Researcher: A glutamate on one strand, hydrogen-bonded to a nanobody's first loop, stands out in this site on immunity protein 10 of a Burkholderiaceae polymorphic toxin system.

The target is: MDFRFFADVATYAFEDGVHVVGLADRDPPANYVILQRGTEDDEQDQALGLDTYYMEVCENGVAGYGGVESVSLRGEMLNIELAPDAGWAQGLRLVTIVVRATGDLERVKQGLAAVFAGTPARLRID

The starting nanobody is: EVQLLESGGGLVQPGGSLRLSCAASGFTFILATMSWVRQAPGKGPEWVSGIRFIKGKTYYADSVQGRFTISRDNSKNTLYLQMNSLRAEDTAVYYCARIRERGDSKGFPLDDIASRGQGTLVTVSS

Modeller: Every structure and binding effect here is computed, with nothing measured. Numbering runs sequentially along each chain, without an antibody scheme. Each mutant is compared with the working design, the best so far.

Researcher: Binder K106, in CDR3, has no steady target contact. Would ordering K106R give me a better binder?

Modeller: No, an equivalent one is predicted, so lysine stays. Arginine finds no steady partner either, and exchanging positive side chains away from the target probably changes little.

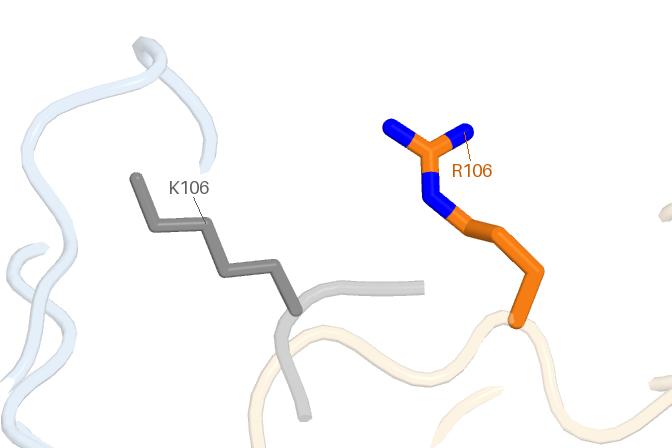
K106R, with the old binder laid onto the new pose, the old side chain gray and the new orange; target residues, otherwise blue, are too distant to draw. Throughout, dashed lines are the polar contacts of just the one model drawn; the text goes by what most predictions agree on, which may be fewer bonds.

Researcher: F27 in CDR1 just grazes target E15. Does F27Y cost us any binding?

Modeller: Yes, a large loss is predicted, and we keep phenylalanine. The mutant cannot be placed reliably on the target, so its contacts offer no explanation. Perhaps the added hydroxyl disturbs how the ring supports CDR1.

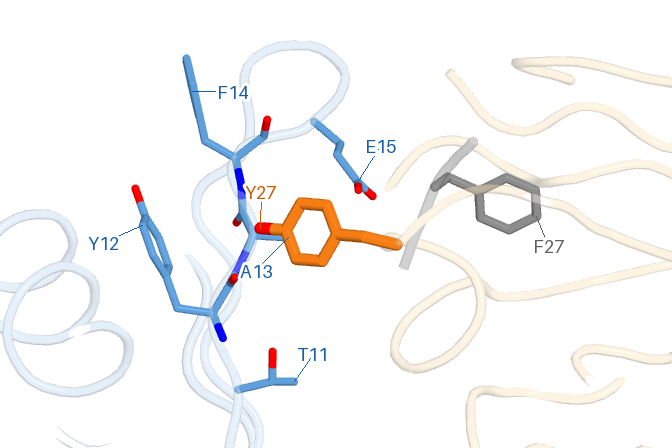
F27Y laid onto the earlier design's pose, beside target T11, A13 and E15.

Researcher: E101 in CDR3 lightly touches target V18 and Q36. Estimate whether E101N improves, impairs or maintains binding.

Modeller: It likely improves binding greatly, and this mutant becomes the working design. Asparagine packs against target V20 and Q36, although binder D73 now sits near the like charge of target D27. A neutral amide is probably easier than a carboxylate to settle beside valines on an acidic surface.

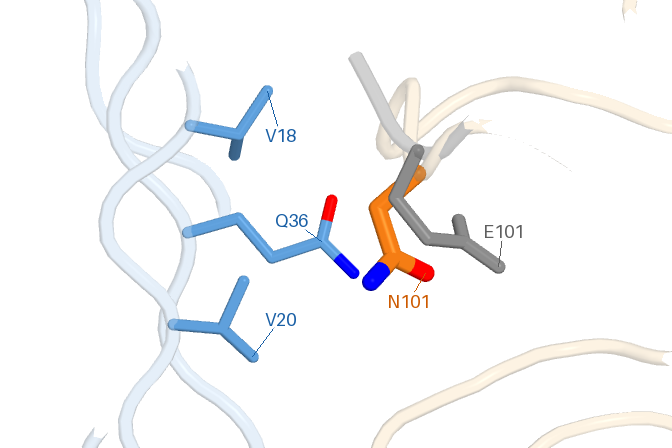
E101N with target V18, V20 and Q36.

Researcher: R52 in CDR2 forms a salt bridge with target E56. As we decide what to keep, should R52H bind worse than the working design?

Modeller: Yes, far worse by prediction, so arginine stays. Histidine has no steady target contact, and binder F53, I54 and K55 lose packing against target E56, I34 and E59 respectively, though framework N74 engages target D27. Shorter and mostly neutral, histidine probably cannot supply the charge pair that steadies CDR2.

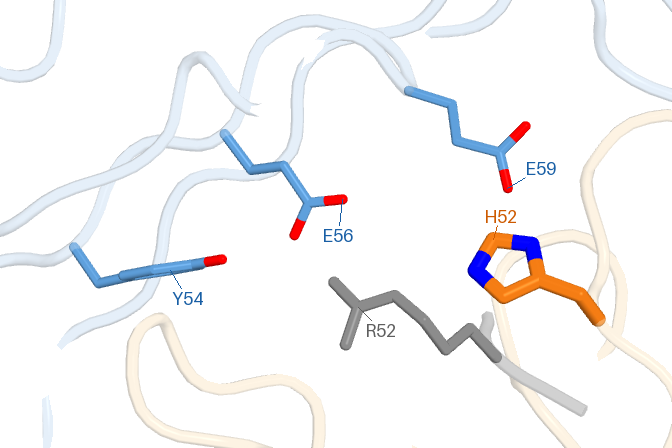
R52H with target Y54, E56 and E59.

Researcher: D104 in CDR3 brushes target Y54 and Y65. Does the nanobody bind better with D104V?

Modeller: No, it is predicted to bind worse, and aspartate remains. Valine does pack against target Y65, so the contacts don't explain the loss. A branched, nonpolar side chain may suit this loop's shape or exposure less well.

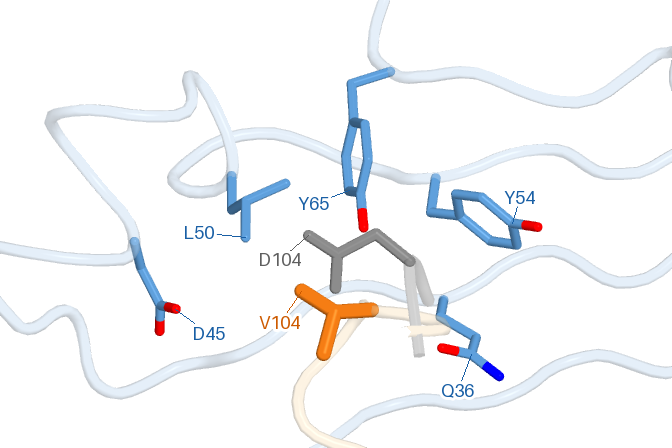
D104V with target Q36, Y54 and Y65.

Researcher: G103 in CDR3 makes a backbone hydrogen bond to target Q36. In which direction does G103D push binding?

Modeller: Sharply downward in the prediction, so we retain glycine. Aspartate packs and hydrogen-bonds with target Y65, but the bond to Q36 disappears, as does binder N101's packing there. Glycine may permit a backbone shape that a side chain makes difficult.

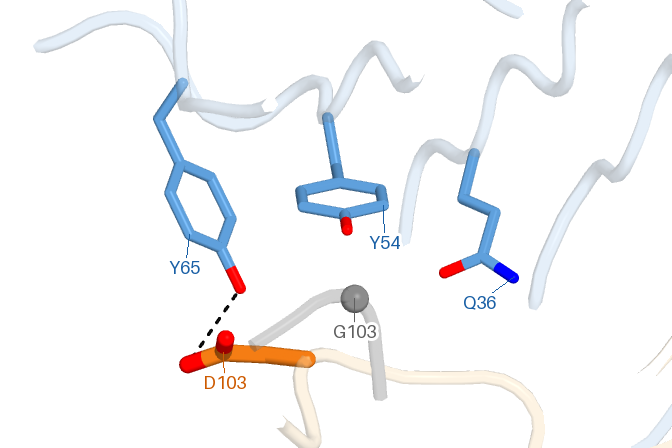
G103D with target Q36, Y54 and Y65.

Researcher: L31 in CDR1 rests against target T11 and V20. Would ordering L31F give me a better binder?

Modeller: No, a much worse one is expected, and leucine stays. Phenylalanine reaches target V9, T11, G22, L23, A24 and I34, but the pose shifts. CDR1 gains contacts while CDR2 loses packing against target E56, I34 and Y32. The ring seems too bulky to fit without displacing the neighbouring loop.

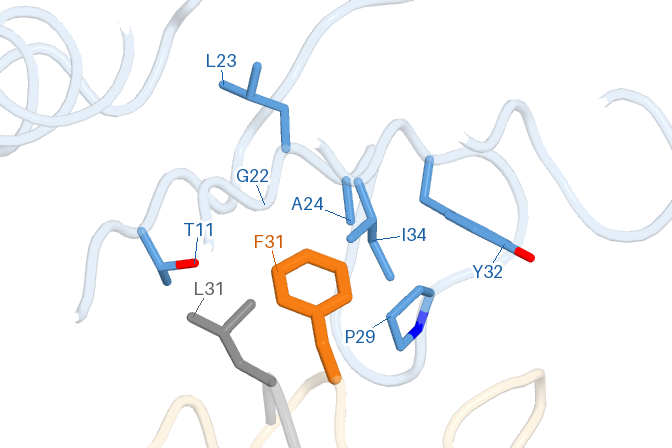
L31F with target T11, G22, L23, A24 and I34.

Researcher: T28 in CDR1 holds target E15 through backbone and side-chain hydrogen bonds. Does T28Y cost us anything?

Modeller: Yes, much of the predicted binding is lost, so threonine remains. Tyrosine lies against target A13 and preserves the backbone bond, but the side-chain bond to E15 is gone. Its hydroxyl probably sits too far out to replace threonine's.

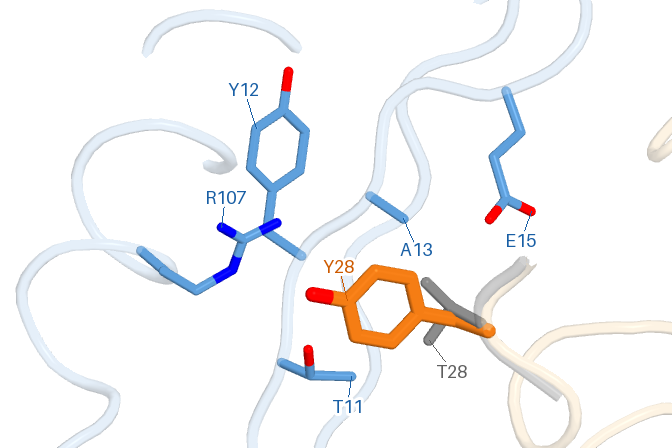
T28Y with target T11, A13 and E15.

Researcher: I54 in CDR2 packs against target P29, Y32 and I34. Would you estimate that I54L improves, impairs or maintains binding?

Modeller: It likely maintains binding, leaving the working design unchanged. Leucine keeps Y32 and I34 but loses P29, while binder R52 gains a salt bridge with target E59. Either aliphatic shape seems able to cover this hydrophobic patch.

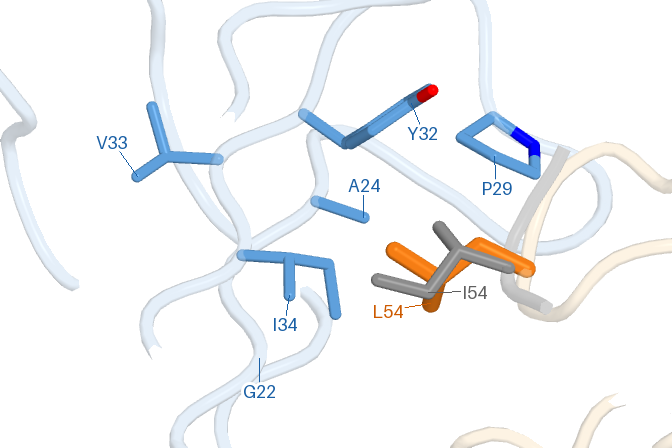
I54L with target P29, Y32 and I34.

Researcher: Back at binder F27, with its glancing contact to target E15, should F27L bind worse than the working design?

Modeller: Yes, it is modelled as worse, so phenylalanine stays. Leucine grazes E15 too, leaving no obvious explanation at the interface. Together with the tyrosine mutant, this suggests that the plain aromatic ring helps shape the binder's own loop.

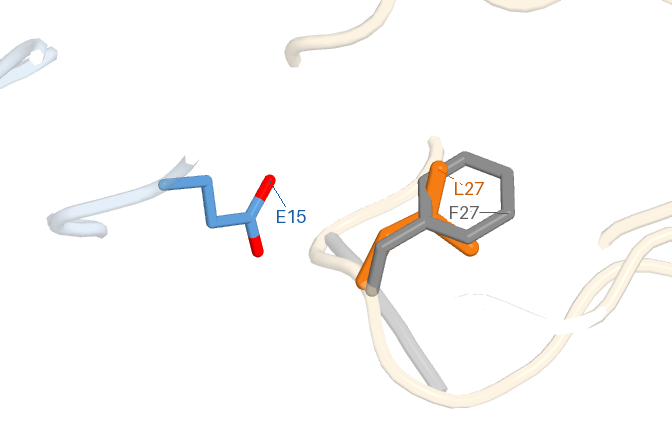
F27L with target E15.

Researcher: Binder T28 has those hydrogen bonds to target E15. Does the nanobody bind better with T28D?

Modeller: No, predicted binding is far worse, and we keep threonine. Aspartate retains the backbone bond and adds a hydrogen bond to target T11 and a salt bridge with target R107. Like tyrosine, however, it loses the side-chain bond to E15. That shared loss probably matters, and a negative charge near E15 may add a penalty.

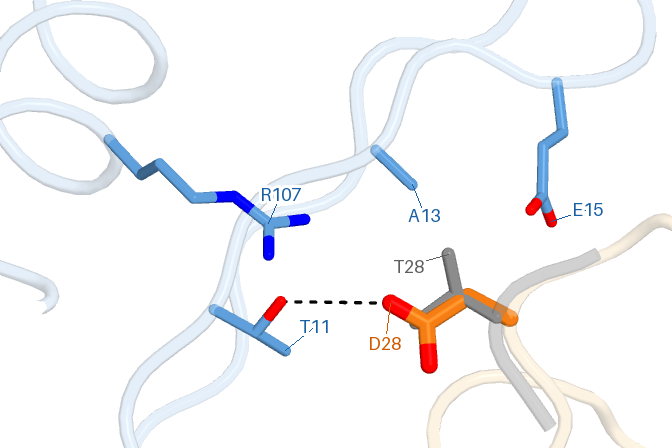
T28D with target T11, E15 and R107.

Researcher: K55 in CDR2 lies against target Y32 and E59. In which direction does K55S push binding?

Modeller: Upward by prediction, so K55S joins E101N in the working design. Serine keeps both contacts. In CDR1, T28 gains packing against target A13, and L31 against target Y12 and A13, while CDR2 gives up some contacts with target P29, E56 and E59. The smaller residue may let the binder settle more favorably toward CDR1.

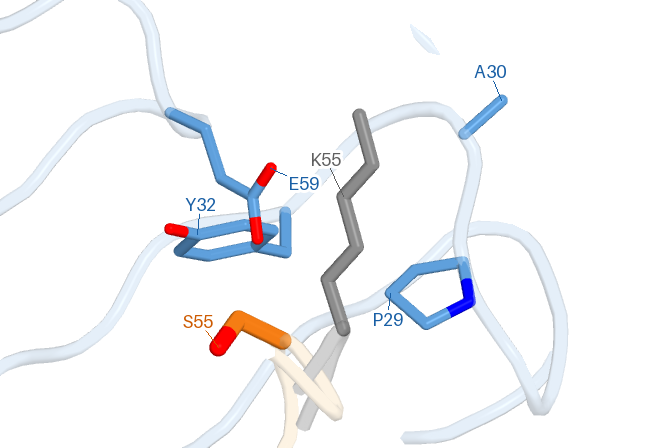
K55S with target P29, Y32 and E59.

Researcher: Binder I54 now touches target G22, Y32 and I34. Would ordering I54L on this background give me a better binder?

Modeller: No, the prediction is again an equivalent binder, so isoleucine stays. Leucine keeps those partners and adds target A24. Hydrophobic coverage appears to matter more here than where the side chain branches.

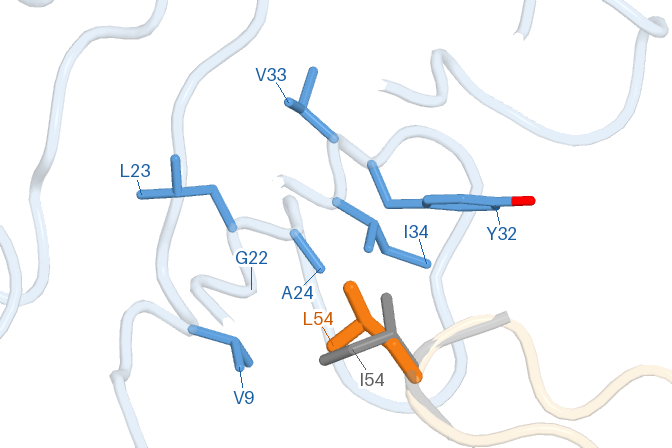
I54L with target G22, A24, Y32 and I34.

Researcher: Binder N101 now rests against target V20. Does N101A cost us any binding?

Modeller: No, predicted binding holds, though without a gain we keep asparagine. Alanine packs against target V18 instead. Since the amide seems dispensable, the earlier improvement probably owes most to removing glutamate's charge or bulk.

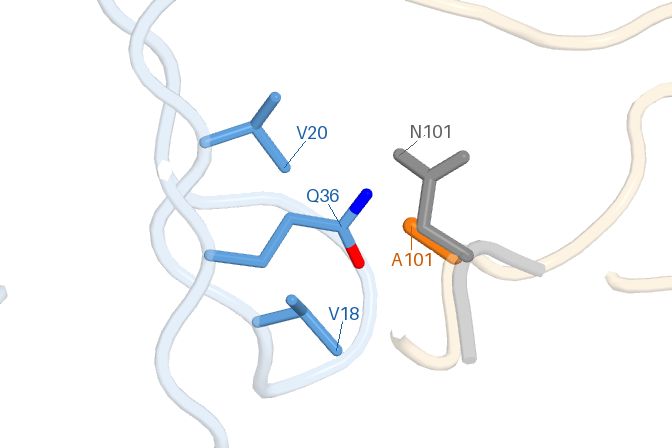
N101A with target V18, V20 and Q36.

Researcher: R98 in CDR3 forms a salt bridge with target D16. What is your estimate for R98N: improved, impaired or maintained binding?

Modeller: Likely impaired, so arginine remains. Asparagine scarcely reaches D16 and the salt bridge disappears. This acidic loop residue probably needs a partner with both length and positive charge.

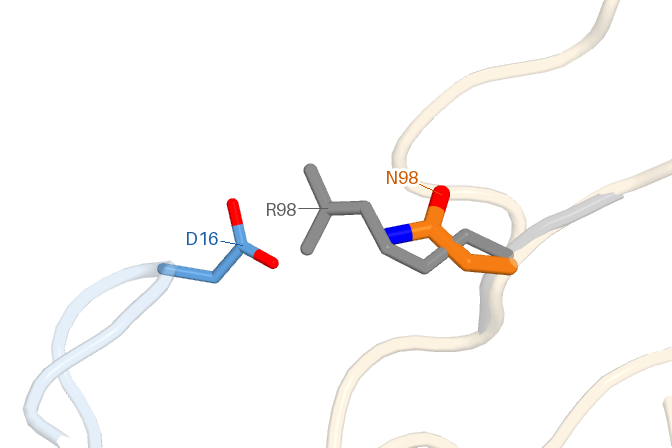
R98N with target D16.

Researcher: R98Y replaces that same binder arginine paired with target D16. Should this mutant bind worse than the working design?

Modeller: Yes, it is expected to be far worse, and we set it aside. Tyrosine hydrogen-bonds to target E15, binder R100 takes up a salt bridge with D16, and binder N101 loses its packing against target V20. The replacement bridge apparently cannot make up for losing the original and disturbing CDR3.

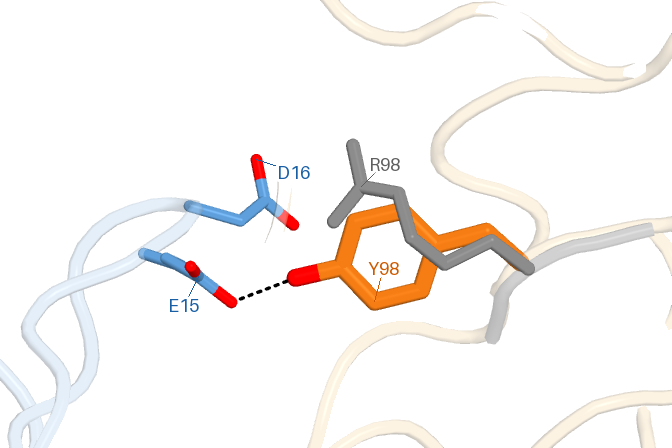
R98Y with target E15 and D16.

Researcher: R102 in CDR3 skims target Q36, Q44, D45 and Y65. Does the nanobody bind better with R102N?

Modeller: No, computed binding is about the same, and arginine stays. Asparagine lightly touches Q36 and Y65, while binder D104 gains a hydrogen bond to Y65. Arginine's loose contacts with the target's helix probably contribute little.

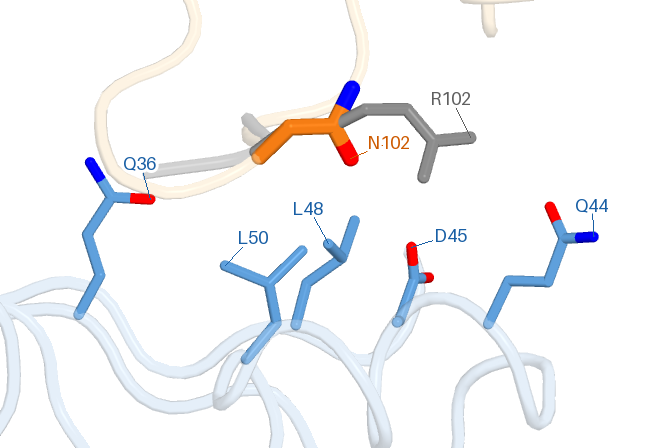
R102N with target Q36, Q44 and D45.

Researcher: Binder G103 still has its backbone hydrogen bond to target Q36. Which way does G103W push binding?

Modeller: Downward in the model, so glycine remains. Tryptophan packs against Q36 but loses the hydrogen bond, and binder N101 loses its packing against target V20. Both substitutions at this position break the same bond, which suggests that it depends on glycine's small size or flexibility.

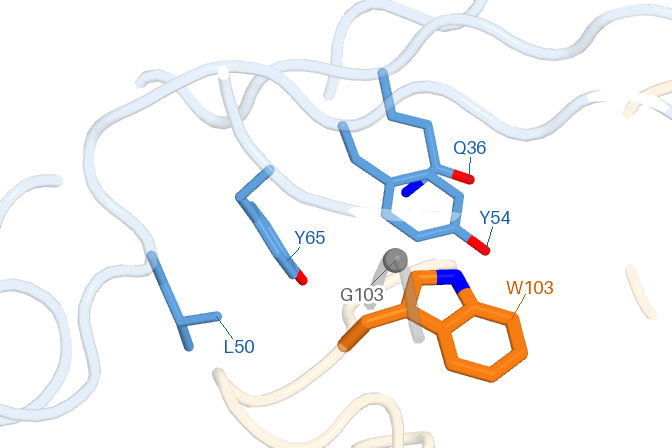
G103W with target Q36, L50, Y54 and Y65.

Researcher: Which design ranks best overall?

Modeller: The one carrying the substitutions E101N and K55S. It is predicted to bind far better than the start, and its interface is modelled with confidence.

Its sequence is: EVQLLESGGGLVQPGGSLRLSCAASGFTFILATMSWVRQAPGKGPEWVSGIRFISGKTYYADSVQGRFTISRDNSKNTLYLQMNSLRAEDTAVYYCARIRNRGDSKGFPLDDIASRGQGTLVTVSS

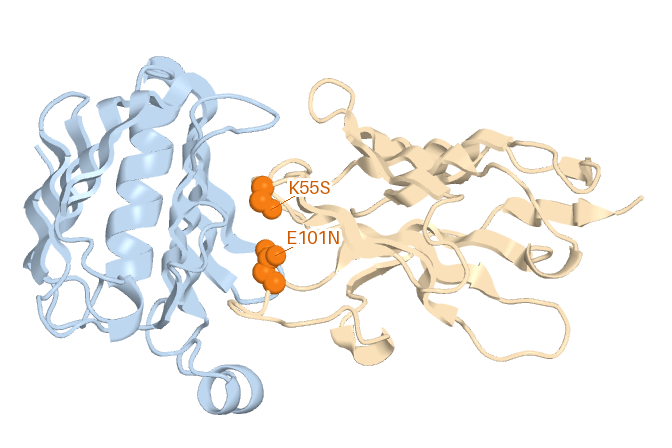
The whole final complex, with the target pale blue, the binder pale orange and the side chains changed by E101N and K55S as orange spheres.

Researcher: What does this target want from a binder?

Modeller: The predictions favor hydrophobic packing across its strands, with well-placed partners for its acidic residues. Binder L31 covers target T11, Y12, A13 and V20, while binder F53 covers V20 and I34. Either isoleucine or leucine at binder position 54 suits target Y32 and I34. Around that patch, they favor arginines at binder positions 52 and 98, paired with target E56 and D16, and threonine at 28 for target E15.

Elsewhere on the binder, they favor a small neutral residue at 101, serine over lysine at 55, and glycine at 103 for the backbone bond to target Q36. Binder F27 and D104 are worth keeping, though their contacts don't show why, while 102 and 106 tolerate the substitutions tried. The predictions argue against acidic side chains at 28, 101 and 103, against bulky rings at 28, 31, 98 and 103, and against trading the hydrogen bonds or salt bridges at those positions for extra contact.